The target is rubrerythrin from Halanaerobiales: MIFIKPWRCQICGETYFGSEAADRCPFCGADGENLKAAAHYLDYGVVEMSEQSRKDCLHALELENDNTVFYGKCAEAAENQVSESIFKRLKKQEAEHASLLEDMLGIETDELPDPDIPDNDYDRFEEANKHEKRAIDFYLKAARRAPELRVQQIFRALSDIEIEHLTMANSFKA

The starting design was an 81-residue minibinder: QNFYENIEELSLEQLAKRMRKKVLPRKDMLVKEYIEYKKRRFGKNLTDDQALNKIIEVRFKVFLKNYRPDLLEKYIEKLKQ

Structure prediction before any mutation:
């Protein structure tokens, strides 16, 4: 008998149904070690944070919102269906990260940036990789300096997700 | 005293008062941070009261979503008035 179970991501809080935990969260991209049976999910909501951790989370929110719009525009301008689907998935993951950070901070984003994008897919992926590399460096540093366990967990997960984006892009080029 | 004590028994109004009391001790830091963020990022100029009200509103929505989802829609409707 095949059982469909609710699995909930400890990073983004989204629930998906499946017979087993996925290798990665289908919503935020977090490693599957973060997918738990719904009964084991810990809900954090707004996180009370040090001044430094609040600054780091605000900066992360800016990065994630910038990337959400960037990938959305790239998806709209994509040269083919494969690029379009990749950019759409990346947009959705970045938006999920932004939503998580908003909940942790207890704030809402009313407006989003409107960045320019390169005029071709190759340059769009190259610019994305630059954004991801800077984000990885920042997230690792923020995780190491945060005194709060939840903040450490989130920044480590975000770093891991961005590393997977780079790994996928390199594999795709091959 | 304990913010989470007996929350299942309280009305929306009682919970909103409790949320405000939770935020007030940190309001100077939270308001300054929010005003600086909105100005730097989006060029908006908020008064202290505008910032404080929004901070409380968003934190309360997150609380209701997590702990009293039965009251969330009622609160959202009230905000439209």
């Amino acid at each position: 008998m095949i059982f469909i179970k609710p699995w909930r991501c400890q990073i983004c809080g989204e629930t998906y149904f499946g017979s087993e935990a996925a290798d990665r969260c289908p919503f935020c991209g977090a490693d599957g070690e973060n997918l738990k049976a719904a009964a084991h999910y810990l809900d954090y909501g707004v996180v009370e944070m040090s001044e430094q951790s609040r600054k780091d989370c605000l900066h992360a929110l800016e990065l994630e919102n910038d990337n959400t719009v960037f990938y959305g525009k790239c998806a709209e301008a994509a040269e083919n269906q494969v690029s379009e689907s990749i950019f759409k998935r990346l947009k959705k993951q970045e938006a999920e990260h932004a939503s998580l950070l908003e909940d942790m901070l207890g704030i809402e984003t009313d407006e989003l940036p409107d960045p320019d994008i390169p005029d071709n897919d190759y340059d769009r992926f190259e610019e994305a990789n630059k954004h991801e590399k800077r984000a990885i460096d920042f997230y690792l540093k923020a995780a190491r300096r945060a005194p709060e366990l939840r903040v450490q967990q989130i920044f480590r997960a975000l770093s891991d997700i961005e590393i997977e984006h780079l790994t996928m892009a390199n594999s795709f080029k091959a | 005293q304990n913010f989470y004590e007996n929350i299942e028994e309280l009305s929306l109004e009682q919970l909103a008062k409790r949320m405000r009391k939770k935020v007030l001790p940190r309001k100077d830091m939270l308001v300054k941070e929010y005003i600086e963020y909105k100005k730097r990022r989006f060029g908006k100029n908020l008064t202290d009261d505008q910032a404080l009200n929004k901070i409380i509103e968003v934190r309360f929505k997150v609380f209701l979503k997590n702990y009293r989802p039965d009251l969330l829609e009622k609160y959202i409707e009230k905000l439209k008035q």

The site was largely acidic. The binder's second helix lay across target R54, L58, E62 and D66, while its third helix reached the target loops around V46 and G106 to E108. Every structure and outcome here comes from a computed prediction, and none was measured in a lab.

Each round made one or more swaps in the incumbent, the best binder so far.

## Round 1: E33→G and K44→R

Binder E33, in helix 2, rested against target R54 and L58 and formed a salt bridge with R54. Binder K44, in the following loop, paired with target E111. With E33→G and K44→R, the binder was expected to bind less tightly, so the starting design stayed.

No reliable pose emerged. Glycine removes a side chain and tends to destabilize helices, but either swap could have been responsible.

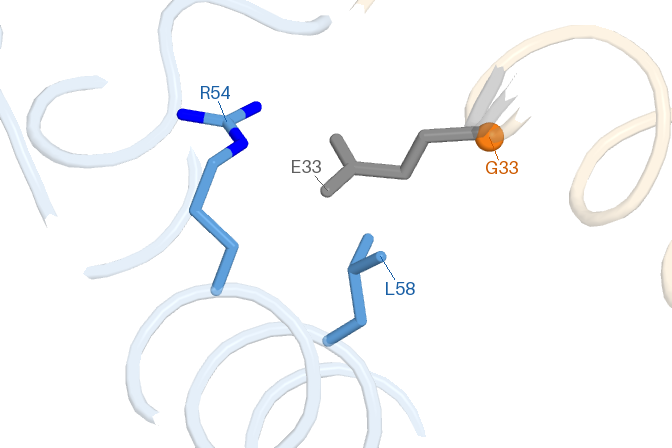
E33→G laid onto the earlier pose, with the old side chain gray, the new residue orange, and target R54 and L58 blue. Only one of the repeated predictions is pictured each time, with dashes for its possible hydrogen bonds; the text goes by what most predictions agree on, which may be fewer bonds.

## Round 2: R40→Q and I55→L

In helix 2, binder R40 formed a salt bridge with target E62, and in helix 3, binder I55 grazed target G106. Judged against the incumbent, this variant's predicted hold was looser, and it was dropped.

Its placement was uncertain. Losing a charge pair is a plausible cause, though R40→Q was not tested alone.

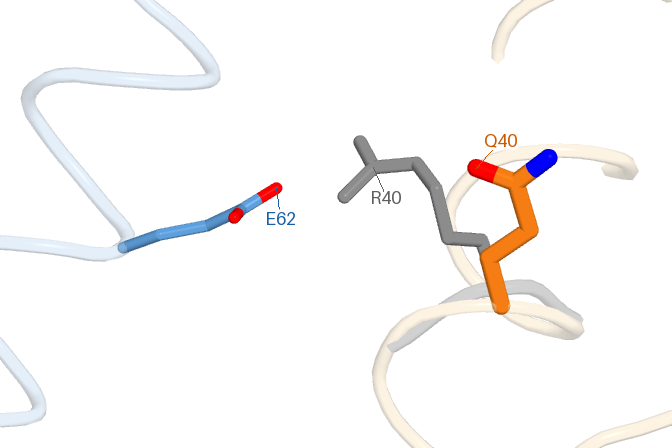
R40→Q laid onto the earlier pose, beside target E62.

## Round 3: V58→G and R59→F

Both positions are in helix 3. Binder V58 leaned on target G106, I107 and E108. Binder R59 touched target V46 and paired with E48, but sat near the target's positive R54. In this variant, the modelled hold was far stronger, and it became the incumbent.

F59 settled against target V46 and G106 and made a backbone-to-backbone hydrogen bond with G106, which G58 only brushed. Binder K22 replaced R26 as a partner for target E48. Perhaps the swaps relieved repulsion and let the helix approach the loop, though their shares could not be separated.

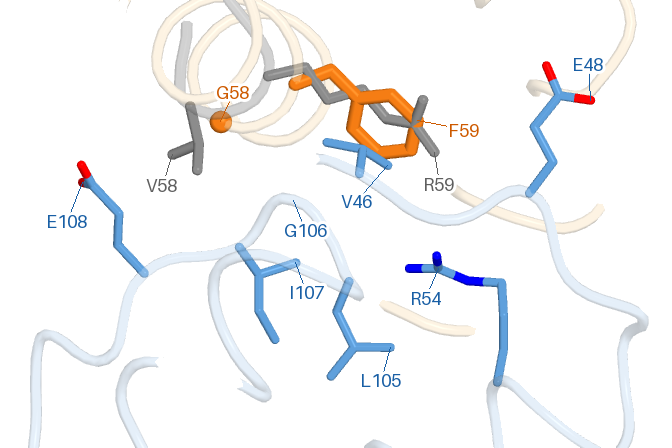
V58→G and R59→F among target V46, E48, R54 and L105 to E108.

## Round 4: R41→K

Binder R41, in helix 2, lay against target E62, hydrogen-bonded to its backbone and paired with target D66. R41→K gave a much worse predicted binder and was discarded.

Lysine kept the packing and the salt bridge but lost the hydrogen bond. Arginine's longer reach and extra donors may have mattered beyond its charge.

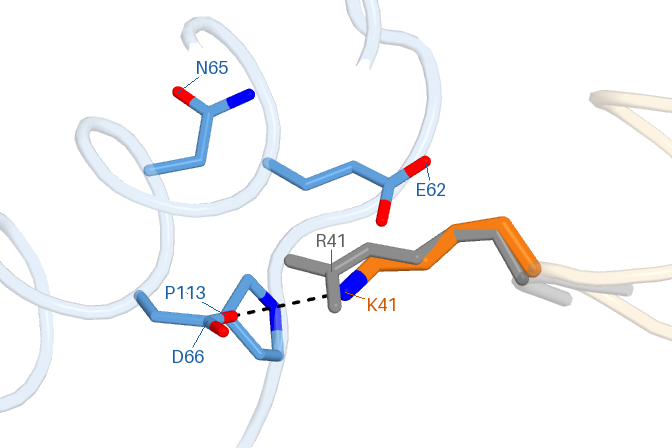
R41→K near target E62, N65 and D66.

## Round 5: L30→Y, K44→N and V62→L

Binder L30 in helix 2 touched target R54, loop residue K44 paired with target E111, and V62 in helix 3 met target G45, V46 and D103. The prediction flagged this trio as probably looser than the incumbent, which stayed.

Y30 still touched target R54, N44 hydrogen-bonded to target E111, and L62 kept only target D103. Binder E33 also lost its contacts with target R54. Any of these shifts could have contributed.

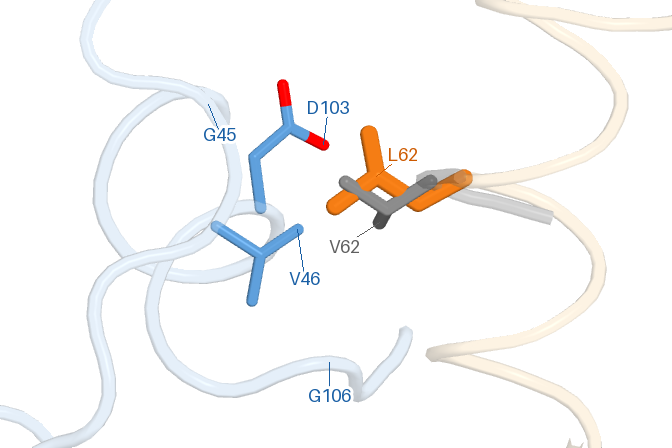
V62→L near target G45, V46 and D103.

## Round 6: E33→K

This swap reversed the charge of binder E33, which touched target L58 and paired with target R54. With E33→K, the binder was expected to bind far less tightly, and glutamate stayed.

The variant could not be placed with confidence. Lysine was probably repelled by target R54 and K55, a positive patch in this acidic site.

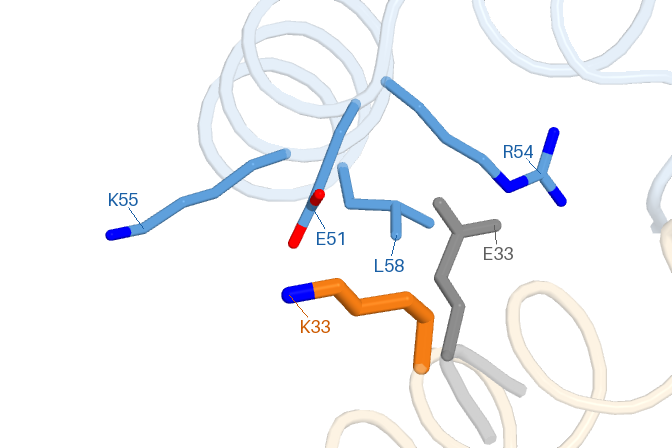
E33→K near target E51, R54, K55 and L58.

## Round 7: E33→Y and I55→R

Binder E33 still faced target R54 and L58, while binder I55 lightly touched target G106. Against the incumbent, the variant's computed hold was much looser, so neither swap was kept.

There was no dependable pose to inspect. Tyrosine might have crowded the target helix, or arginine might have fitted poorly beside the loop.

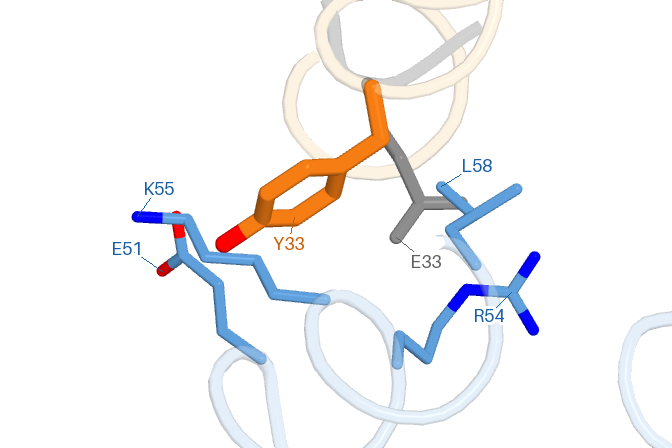
E33→Y laid onto the earlier pose, near target E51, R54, K55 and L58.

## Round 8: R40→H and K65→D

Binder R40 paired with target E62, and binder K65, in helix 3, with target D103. In this variant, the predicted hold was far weaker, and the incumbent stood.

The binding arrangement was unresolved. Histidine is mostly neutral and aspartate negative, so together they probably removed two attractions and added a repulsion.

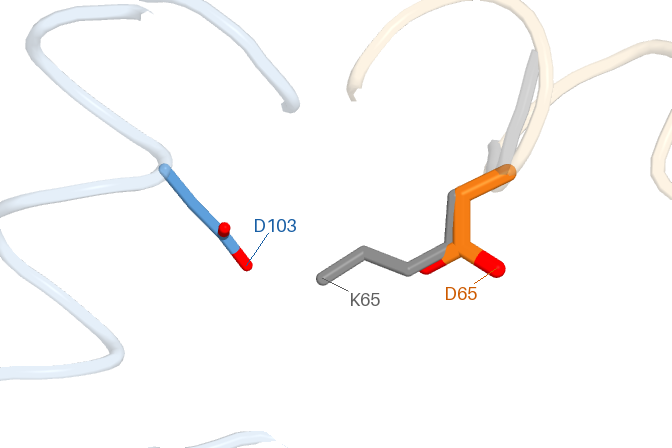
K65→D laid onto the earlier pose, beside target D103.

## Round 9: K44→Y and F59→K

Binder K44 formed a salt bridge with target E111, and binder F59 lay against target V46 and G106. K44→Y with F59→K made a much worse binder in the prediction, and both were dropped.

No convincing pose was found. Trading the ring for a positive charge near target R54 may have hurt, as may losing the loop's salt bridge.

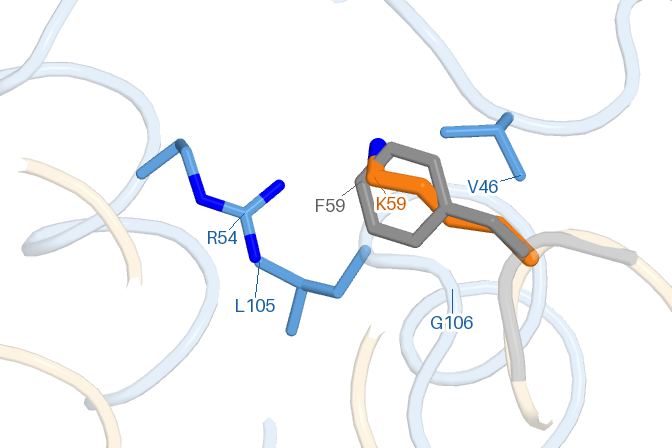
F59→K laid onto the earlier pose, near target V46, R54, L105 and G106.

## Round 10: K38→R and R41→I

In helix 2, binder K38 paired with target D110, while binder R41 engaged target E62 and D66. This pair was flagged as probably far looser in computed binding, leaving the incumbent in place.

The new contacts were uncertain. Isoleucine cannot replace arginine's polar bonds, which makes R41→I the likelier cause without clearing K38→R.

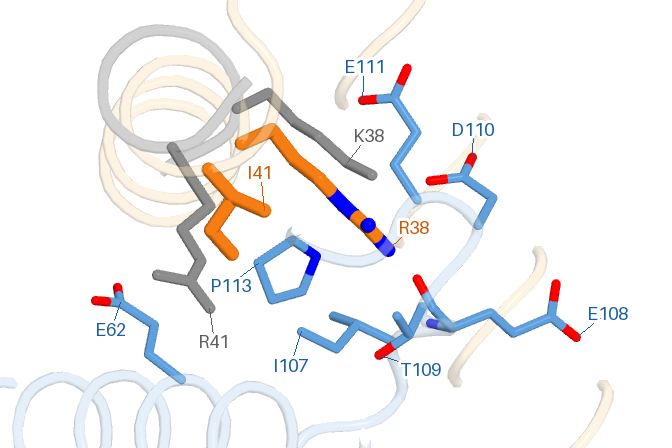
K38→R and R41→I laid onto the earlier pose, near target E62 and I107 to E111.

## Round 11: F42→Y

Binder F42, near the end of helix 2, rested on target E111. With F42→Y, the binder was expected to bind more tightly, and the swap was carried forward.

Y42 spread across target D110, E111 and L112. Binder Y37 gained contact with target I107 and binder K38 regained a hydrogen bond to target E108's backbone, although binder K44 lost its salt bridge. Adding a hydroxyl while keeping the ring seemed to suit this polar loop.

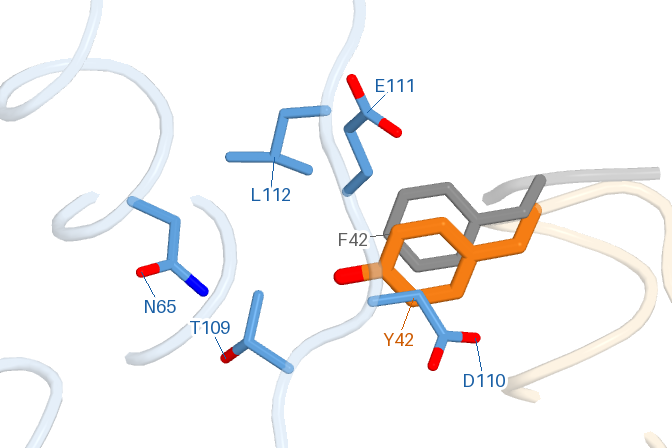
F42→Y beside target N65 and T109 to L112.

## Round 12: Y42→R

Binder Y42 now lay along target D110 to L112. Judged against the incumbent, the Y42→R variant's predicted hold was far looser, and tyrosine stayed.

No trustworthy pose emerged. Positive charge might look attractive beside an acidic loop, but it apparently could not substitute for the ring's packing.

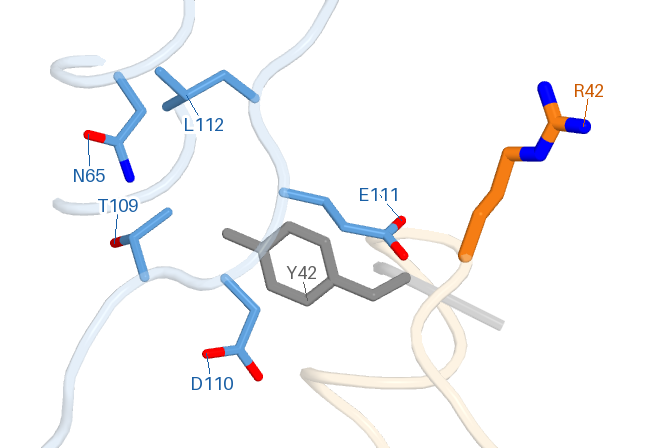
Y42→R beside target N65 and T109 to L112.

## Round 13: E36→D, L46→Y and K74→E

Binder E36 in helix 2, L46 in a loop and K74 in helix 4 had no consistent contact with the target. In this variant, the modelled hold was stronger, and all three swaps joined the incumbent.

The new residues made no lasting contact either, so the contacts do not explain the gain.

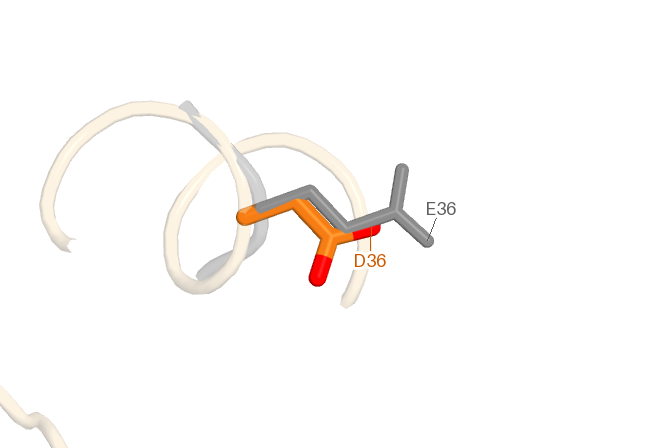
E36→D, with no target residue close enough to draw.

## Round 14: Y42→K

In the updated incumbent, binder Y42 touched target T109, D110 and L112 and hydrogen-bonded to D110's backbone. Y42→K gave a much worse predicted binder and was set aside.

Its position on the target was unclear. As with arginine, a flexible positive side chain seemed a poor replacement for an aromatic one.

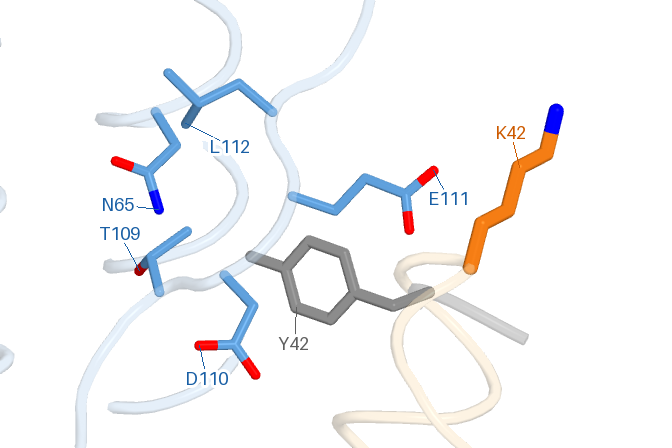
Y42→K beside target N65 and T109 to L112.

## Round 15: K22→R and E33→Q

Binder K22, in helix 1, only skimmed target E48, while binder E33 touched target L58 and paired with target R54. The prediction flagged these swaps as probably tighter than the incumbent, and both were kept.

R22 formed a salt bridge with target E48 and hydrogen-bonded to target V46's backbone, which binder Y4 now reached too. Q33 hydrogen-bonded to target R54 and to the backbone of target E51. Neither swap was isolated, but position 33 apparently did not need a negative charge in this setting.

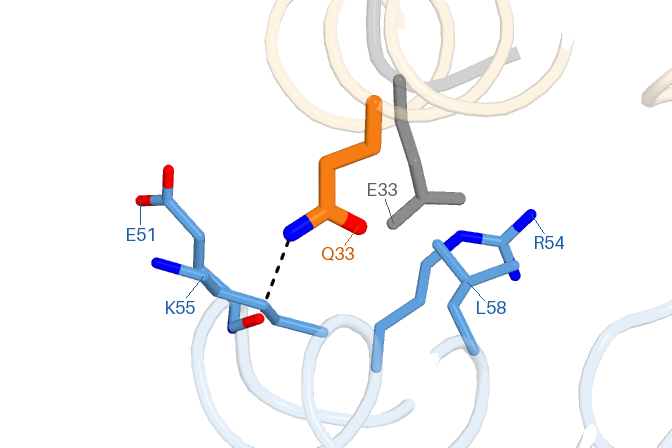
E33→Q near target E51, R54, K55 and L58.

## Round 16: F59→R

This swap restored the original residue where binder F59 covered target V46, L105 and G106. With F59→R, the binder was expected to bind less tightly, so phenylalanine stayed.

Arginine touched target V46 and paired with target E48, but lost the other two contacts and sat near target R54. Binder Y4 and R22 also lost their hydrogen bonds to target V46. Nonpolar packing seemed worth more here than a salt bridge.

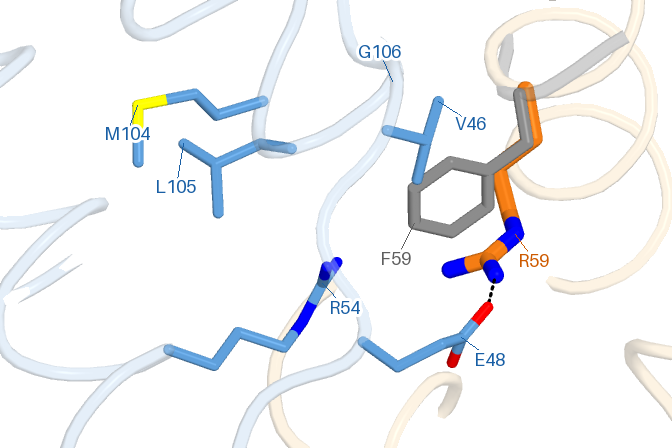
F59→R among target V46, E48, R54, L105 and G106.

## Round 17: V62→R

Binder V62, in helix 3, rested against target D103. In the V62→R variant, the predicted hold was weaker, and valine stayed.

R62 formed salt bridges with target E102 and D103 and hydrogen bonds to the backbones of target E102 and I107. Those gains do not explain the result, though confining a long, charged side chain may have cost more than they returned.

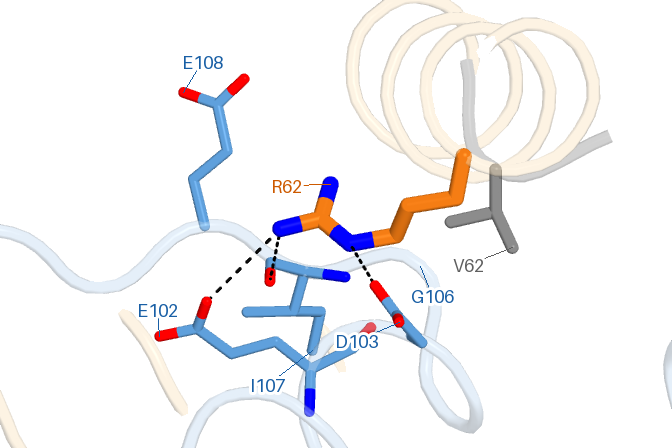
V62→R near target E102, D103 and I107.

## What this target wants

The best design came from round 15: QNFYENIEELSLEQLAKRMRKRVLPRKDMLVKQYIDYKKRRYGKNYTDDQALNKIIEGFFKVFLKNYRPDLLEEYIEKLKQ

It carried K22→R, E33→Q, E36→D, F42→Y, L46→Y, V58→G, R59→F and K74→E. Its interface was confidently modelled, and it was predicted to bind far better than the start.

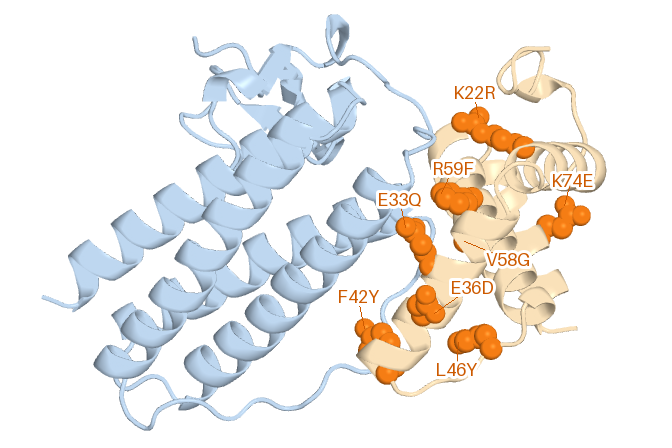
The final complex, with the target pale blue, the binder pale orange and side chains that differ from the start as orange spheres.

The predictions favor aromatic rings at two binder positions: phenylalanine at 59, against target V46, L105 and G106, and tyrosine at 42, on the loop around target D110. Binder Y34 and Y37 also pack against the target, though neither was varied.

Around those rings, they favor positive side chains facing the target's acids: binder R22 with target E48, K38 with D110, R40 with E62, R41 with D66, and K65 with D103. The evidence is most direct at 41, where even lysine fell far short. Opposite target R54, binder position 33 appears to suit glutamine or glutamate. Small residues fared best at 58 and 62, though glycine at 58 was never tested separately.

Positive charge is not welcome everywhere. The predictions argue against lysine at binder position 33, arginine at 62, and any trade of the rings at 42 and 59 for a basic side chain.